Researcher: How does an antibody grip the end of a helix, where greasy leucines sit beside a charged lysine and exposed backbone carbonyls? That is the problem at this site on large ribosomal subunit protein uL18 from Acholeplasma laidlawii.

The target sequence is: MINKKSSNETRQKRHLRIRKHVIGTPDRPRLNVFRSNTAIYVQIINDETHNTLTSANTKELKVGANIEGAAALGKAVAEQALKLGITKVVFDRGGYLYHGRIKALADAARAAGLEF

The starting antibody Fv is: VH: EVQLQQSGPELEKPGASVKISCKASGYTFTKYAVNWVKQSNGKSLEWIGNILPRTGLVSYNQKFKGRATLTVDKSSSTAYMQLKSLTSEDSAVYYCARIERGYLSMAYWGQGTTLTVSS VL: DIQMTQSPASLSASVGETVTITCRASKNINRELAWYQQKQGKSPQLLVYNRDKLAEGVPSRFSGSGSGTQFSLKINSLQPEDFGSYYCQHVNIDTSTFGGGTKLEIK

Modeller: Every structure and outcome here comes from prediction, with no assay behind it. HC and LC mark the antibody's heavy and light chains, each numbered sequentially.

The site centers on target Leu82, Lys83 and Leu84, followed by a loop at Gly85 and flanked by a strand carrying Leu53. Initially, target Lys83 pairs with LC Asp94 and hydrogen bonds to HC Asn50 and HC Ser59, while HC Arg101 forms a salt bridge with target Asp27. Each mutant is compared with the reference, the best design so far.

Researcher: What happens with HC Ala33→Leu, LC Lys53→Asn and LC Ile93→Phe together?

Modeller: They give a predicted gain and become part of the reference. LC Phe93, in CDR-L3, lies against target Gln80, Lys83 and Leu84 as isoleucine did, offering a broader nonpolar face. HC Leu33 keeps alanine's contact with target Lys83 but not its backbone hydrogen bond. LC Asn53 grazes target Asn51, where lysine had no lasting contact.

The pose also shifts. HC Gly102 gains a backbone hydrogen bond with target Leu84 and HC Tyr103 reaches target Leu53, while HC Lys31 and HC Asn50 lose hydrogen bonds and HC Tyr32 leaves target Leu84. No single change can take the credit.

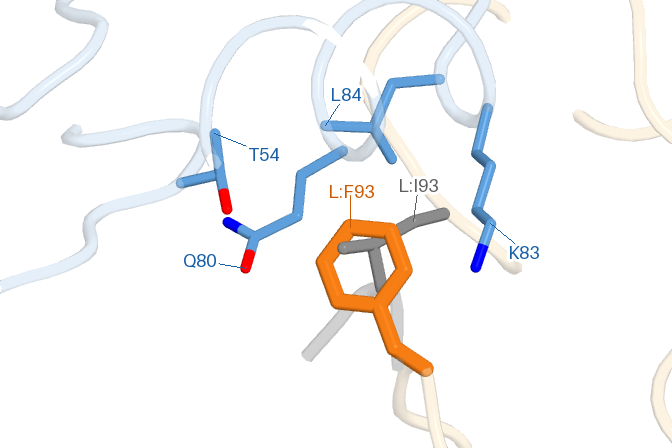
LC Ile93→Phe beside target Gln80, Lys83 and Leu84, with the old side chain gray, the new one orange and target residues blue. These views use one predicted model apiece and draw its polar contacts as dashes; the discussion ignores those that don't recur across predictions.

Researcher: And HC Leu33→Val with HC Arg54→Gly?

Modeller: The calculation disfavors the pair, so the reference stays. Valine still touches target Lys83, but glycine gives up arginine's contact with target Leu82. HC Leu52 also leaves target Lys83, and HC Tyr103 leaves target Leu53. New hydrogen bonds to target Lys83 from HC Ser59 and the LC Phe93 backbone apparently cannot repay the lost packing.

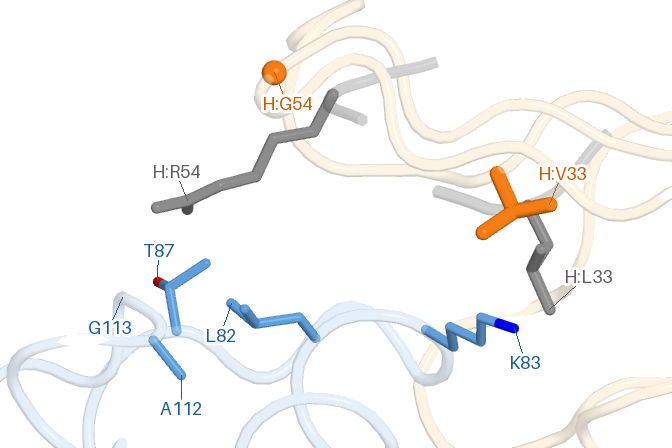
HC Arg54→Gly and HC Leu33→Val near target Leu82, Lys83 and Ala112.

Researcher: What about HC Lys31→Gly alone, in CDR-H1?

Modeller: It is expected to be a much weaker binder, with no reliable placement on the target. The lysine rests against target Thr87, a modest contact that hardly explains so large an effect. Its side chain may help seat the loop, and glycine may also make the backbone too flexible.

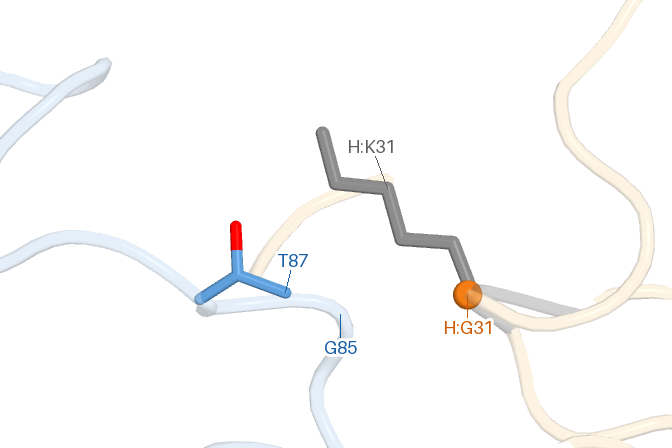
HC Lys31→Gly laid onto the reference pose near target Gly85 and Thr87.

Researcher: How does HC Tyr103→Phe, in CDR-H3, fare?

Modeller: The prediction is essentially unchanged, and tyrosine stays. Both rings lie against target Leu53, which suggests that the ring supplies the useful contact and the hydroxyl adds little here.

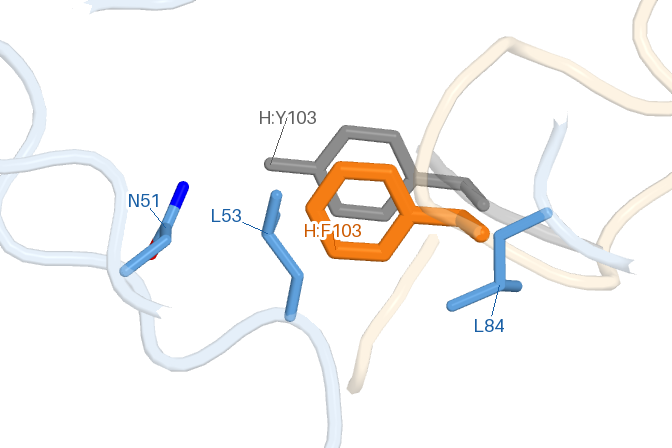
HC Tyr103→Phe near target Asn51, Leu53 and Leu84.

Researcher: Suppose we combine HC Lys31→Leu, HC Arg54→His and HC Gly102→Val.

Modeller: That brings a large predicted loss. In the reference, these positions meet target Thr87, Leu82 and Leu84 respectively, but the mutant has no dependable pose. A branched valine could disturb the close backbone approach of HC Gly102, although replacing HC Lys31 is also suspect.

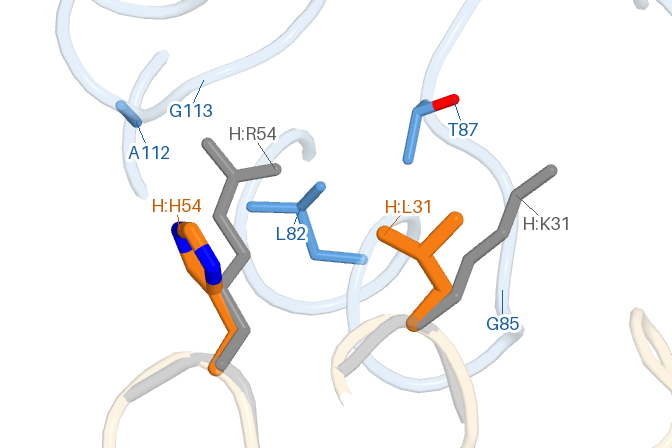
HC Lys31→Leu and HC Arg54→His laid onto the reference pose near target Leu82, Gly85 and Thr87.

Researcher: What does HC Leu57→Gln do in CDR-H2?

Modeller: It is favored by the calculation and joins the reference. Leucine lay against target Lys83, whereas glutamine only brushes it, and HC Leu52 loses touch with target Leu82. The contacts do not explain the gain. A polar amide may simply suit the surroundings of a charged lysine better.

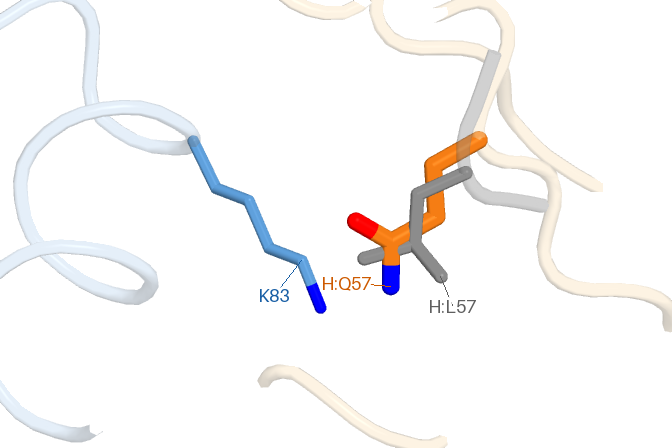
HC Leu57→Gln beside target Lys83.

Researcher: Now HC Leu52→Tyr with HC Tyr103→Trp?

Modeller: This mutant is expected to be a stronger binder, and both changes carry forward. Where leucine touched only target Lys83, HC Tyr52 covers Leu82 as well and hydrogen bonds to its backbone. That suits a helix end, where carbonyls lack helical partners. HC Trp103 trades the hydrogen bond that tyrosine had by now made to target Asn51 for packing across both Asn51 and Leu53.

Elsewhere, HC Lys31 moves from target Thr87 to a backbone hydrogen bond with Gly85, HC Tyr32 returns to target Leu84, and HC Gln57 hydrogen bonds to target Lys83. HC Arg54 loosens from target Leu82, and HC Arg101 loses its salt bridge. Either ring, or both, could drive the gain.

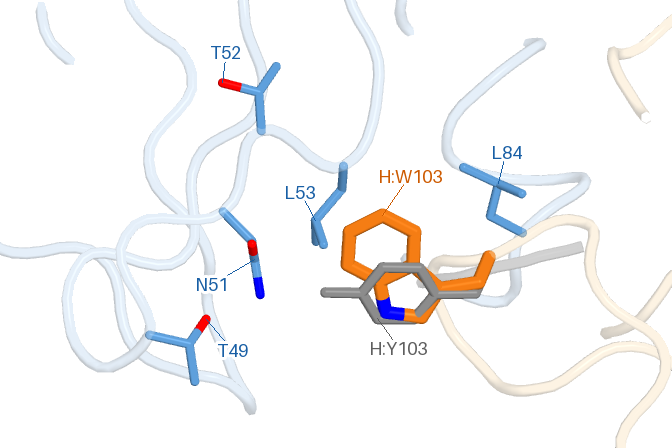
HC Tyr103→Trp near target Asn51, Leu53 and Leu84.

Researcher: What comes of HC Leu33→Val, HC Tyr52→Glu and HC Gly102→Lys?

Modeller: They are strongly disfavored by the calculation, which finds no convincing pose. In the reference, all three positions hydrogen bond to the target backbone: HC Leu33 now at Lys83, HC Tyr52 at Leu82 and HC Gly102 at Leu84. Glutamate would be a poor donor to a carbonyl, and lysine may crowd the space glycine leaves, but their effects cannot be separated.

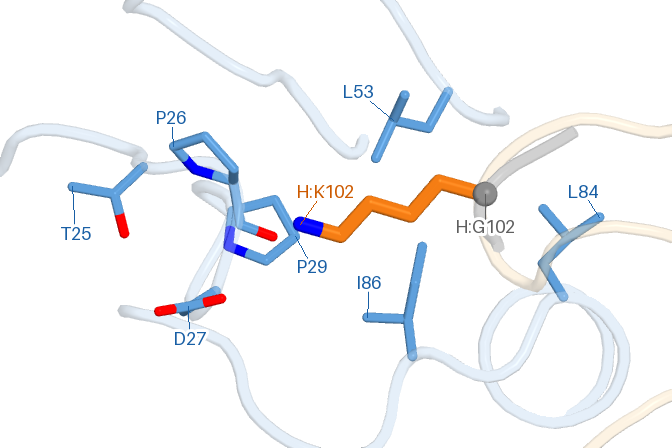
HC Gly102→Lys laid onto the reference pose near target Asp27, Leu53 and Leu84.

Researcher: And HC Leu33→Ala with HC Tyr52→Phe?

Modeller: The result is a predicted loss, so neither is kept. Phenylalanine still covers target Leu82 and Lys83 but lacks the hydroxyl for the backbone hydrogen bond. Alanine loses leucine's hold on target Lys83. Nearby, HC Lys31 loses its bond to target Gly85 and HC Tyr32 leaves target Leu84, while HC Arg54 and HC Arg101 add some packing. The hydroxyl, the leucine or both seem to matter.

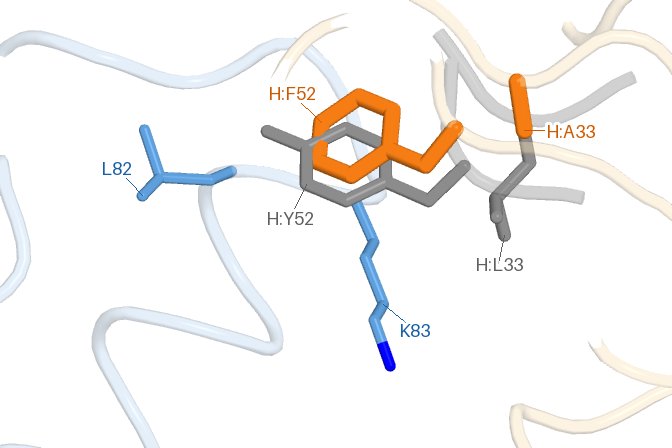
HC Tyr52→Phe and HC Leu33→Ala beside target Leu82 and Lys83.

Researcher: Take HC Tyr32→Gln, HC Glu100→Tyr and LC Phe93→Ser.

Modeller: A much weaker binder is expected, and its placement is uncertain. In the reference, HC Tyr32 and LC Phe93 both lie against target Leu84, which HC Glu100 only skims. Replacing those rings with polar groups plausibly strips the leucine of its nonpolar cover. The new tyrosine's part is unknown.

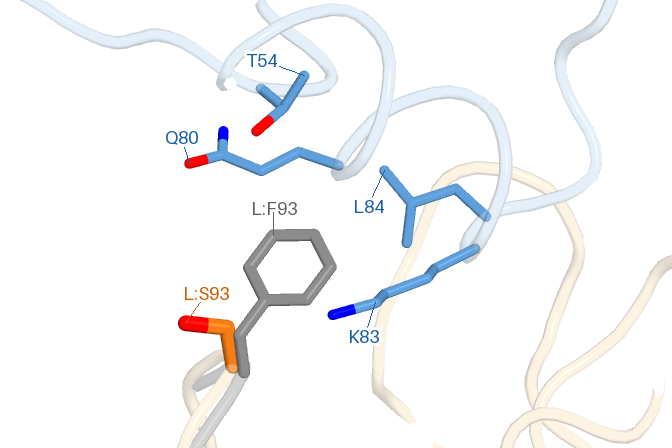
LC Phe93→Ser laid onto the reference pose near target Gln80, Lys83 and Leu84.

Researcher: How about HC Gly102→Ala with LC Phe93→Ala?

Modeller: Here the predicted loss is large, and no trustworthy pose emerges. In the light chain, alanine is probably too short to span target Gln80, Lys83 and Leu84 as phenylalanine does. In the heavy chain, even a methyl group might hinder the backbone bond to target Leu84. Either could be responsible.

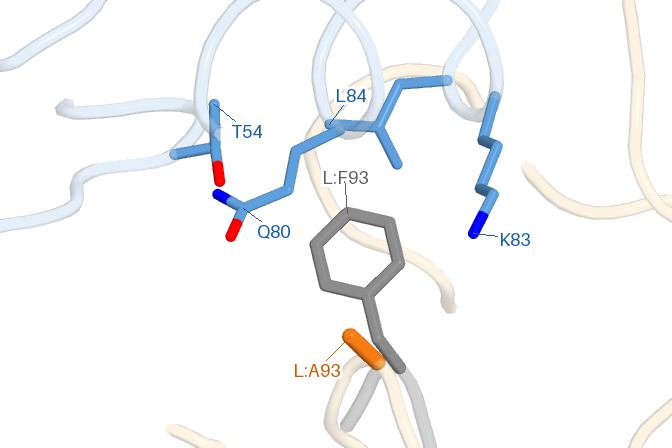
LC Phe93→Ala laid onto the reference pose near target Gln80, Lys83 and Leu84.

Researcher: What of HC Lys31→Ile, HC Tyr52→Glu and HC Arg101→Ser?

Modeller: The calculation heavily disfavors them and cannot settle on a pose. HC Arg101 normally hydrogen bonds to the backbone of target Pro26, Asp27 and Gly85, a span that serine is unlikely to bridge. The mutant also replaces the lysine at target Gly85 and the tyrosine at target Leu82, so the blame is unresolved.

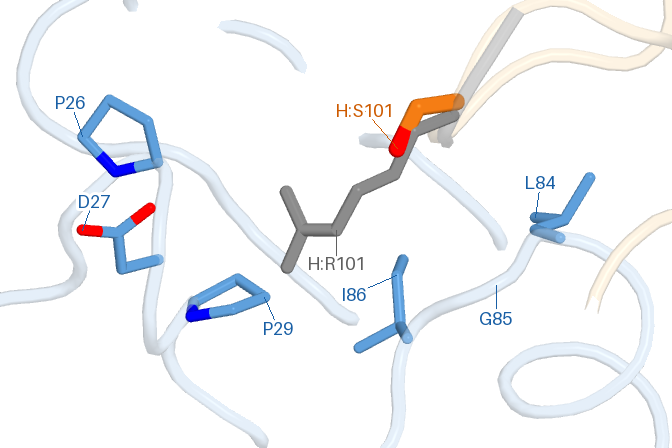
HC Arg101→Ser laid onto the reference pose near target Pro26, Asp27 and Gly85.

Researcher: And HC Tyr32→Phe with HC Arg54→Lys?

Modeller: They come out about level with the reference, which is retained. Phenylalanine keeps tyrosine's contact with target Gly85 but not Leu84. Lysine drops arginine's faint contacts with target Leu82 and Ala112. HC Lys31 also stops resting on target Gly85, and HC Tyr52 loses its hydrogen bond, so that bond does not appear indispensable.

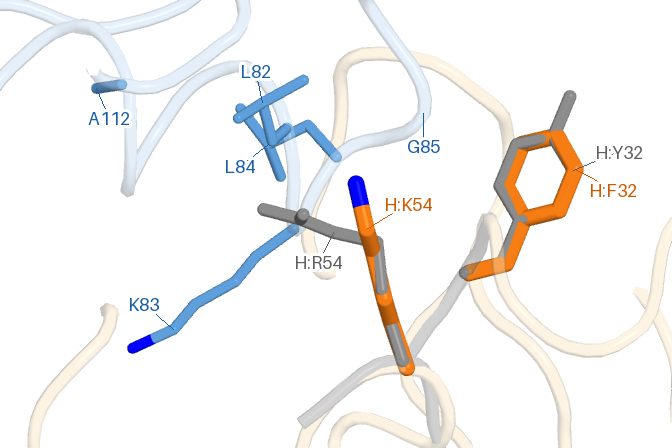
HC Tyr32→Phe and HC Arg54→Lys near target Leu82, Leu84, Gly85 and Ala112.

Researcher: Consider HC Leu33→Glu, HC Tyr52→Ile and HC Arg54→Ile.

Modeller: That mutant is expected to bind far more weakly and has no reliable pose. Glutamate might seem a natural partner for target Lys83, but leucine's contact there probably involves the lysine's hydrocarbon stem, where a charge would be costly. HC Ile52 also lacks the ring that covers target Leu82 and Lys83. HC Arg54 had little contact to lose.

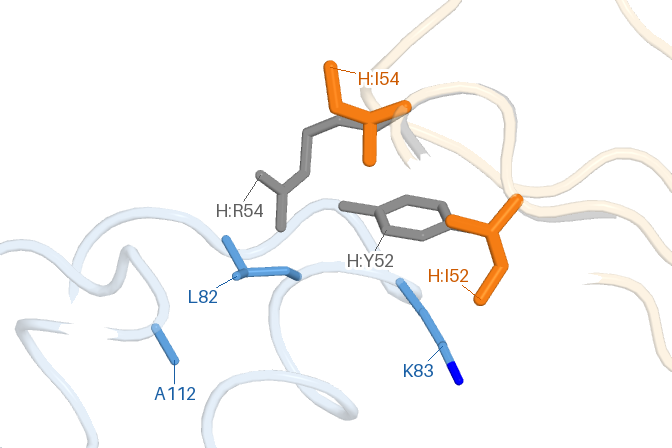
HC Tyr52→Ile and HC Arg54→Ile laid onto the reference pose near target Leu82, Lys83 and Ala112.

Researcher: What about HC Tyr32→Phe, HC Leu33→Glu and HC Ile99→Thr?

Modeller: A large predicted loss follows, without a credible pose. The original residues line target Lys83, Leu84 and Gly85. Phenylalanine was tolerated earlier, so suspicion falls on the glutamate beside target Lys83 or the threonine beside target Leu84, both of which put polarity into nonpolar contacts.

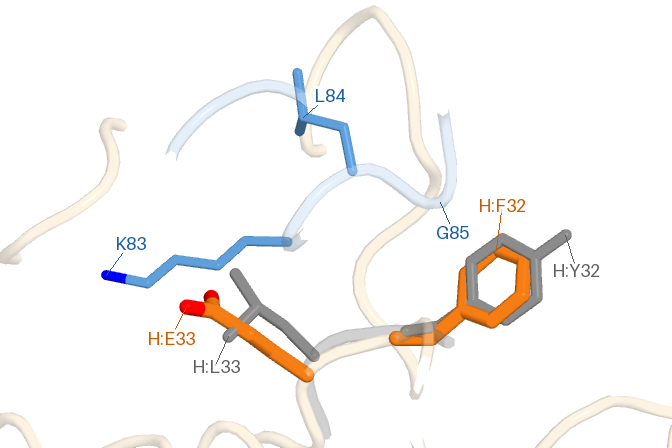
HC Leu33→Glu and HC Tyr32→Phe laid onto the reference pose near target Lys83, Leu84 and Gly85.

Researcher: How does HC Ile99→Tyr fare alone, in CDR-H3?

Modeller: It is sharply disfavored by the calculation. Isoleucine sits against target Leu84, but tyrosine finds no lasting contact. HC Lys31 also lets go of target Gly85, and HC Tyr32 of target Leu84. The ring may be too bulky for this spot.

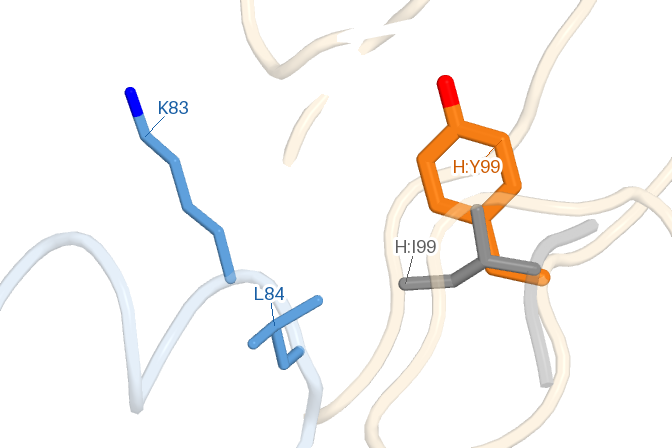
HC Ile99→Tyr near target Lys83 and Leu84.

Researcher: And HC Ile99→Thr alone?

Modeller: There is no appreciable predicted difference, so isoleucine stays. Threonine also loses target Leu84, along with the HC Lys31 backbone bond and the HC Tyr32 contact with that leucine. Since tyrosine loses much the same contacts, bulk is the likelier reason for its penalty. This also points toward HC Glu33 in the earlier triple mutant, though the combination could matter.

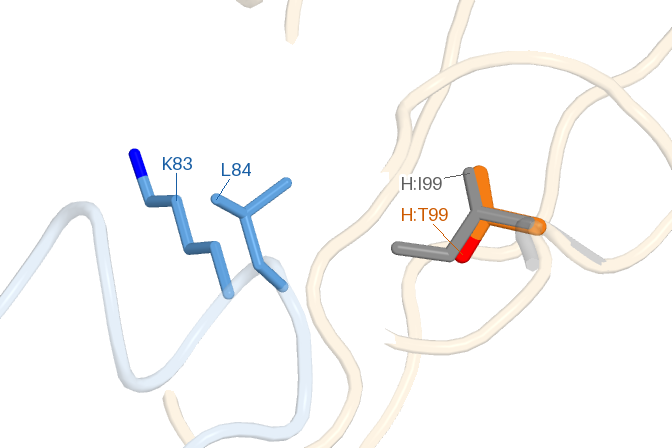
HC Ile99→Thr near target Lys83 and Leu84.

Researcher: Which design is best overall?

Modeller: The one carrying HC Ala33→Leu, HC Leu52→Tyr, HC Leu57→Gln, HC Tyr103→Trp, LC Lys53→Asn and LC Ile93→Phe. It has a confidently modelled interface and is expected to be a much stronger binder than the start.

Its sequence is: VH: EVQLQQSGPELEKPGASVKISCKASGYTFTKYLVNWVKQSNGKSLEWIGNIYPRTGQVSYNQKFKGRATLTVDKSSSTAYMQLKSLTSEDSAVYYCARIERGWLSMAYWGQGTTLTVSS VL: DIQMTQSPASLSASVGETVTITCRASKNINRELAWYQQKQGKSPQLLVYNRDNLAEGVPSRFSGSGSGTQFSLKINSLQPEDFGSYYCQHVNFDTSTFGGGTKLEIK

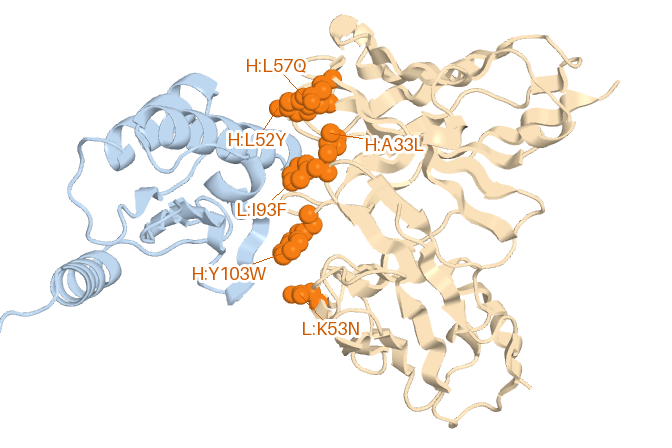
The whole final complex, with the target pale blue, the binder pale orange and side chains that differ from the start as orange spheres.

Researcher: So what does this target want from a binder?

Modeller: The predictions favor nonpolar cover over target Leu82, Lys83 and Leu84, combined with hydrogen bonds to the exposed backbone. That means leucine at HC 33, tyrosine at HC 52, and aromatic rings at HC 32 and LC 93, with another at HC 103 against target Leu53. Glutamine suits HC 57, beside target Lys83, and HC 99 takes a compact side chain such as isoleucine or threonine.

They also favor keeping HC Lys31, HC Arg101 and HC Gly102 against the target backbone, though the last two are only changed in combination. The clearest things to avoid are glycine at HC 31 and a bulky ring at HC 99. With less certainty, the predictions argue against glutamate at HC 33 or HC 52, and against small side chains at LC 93.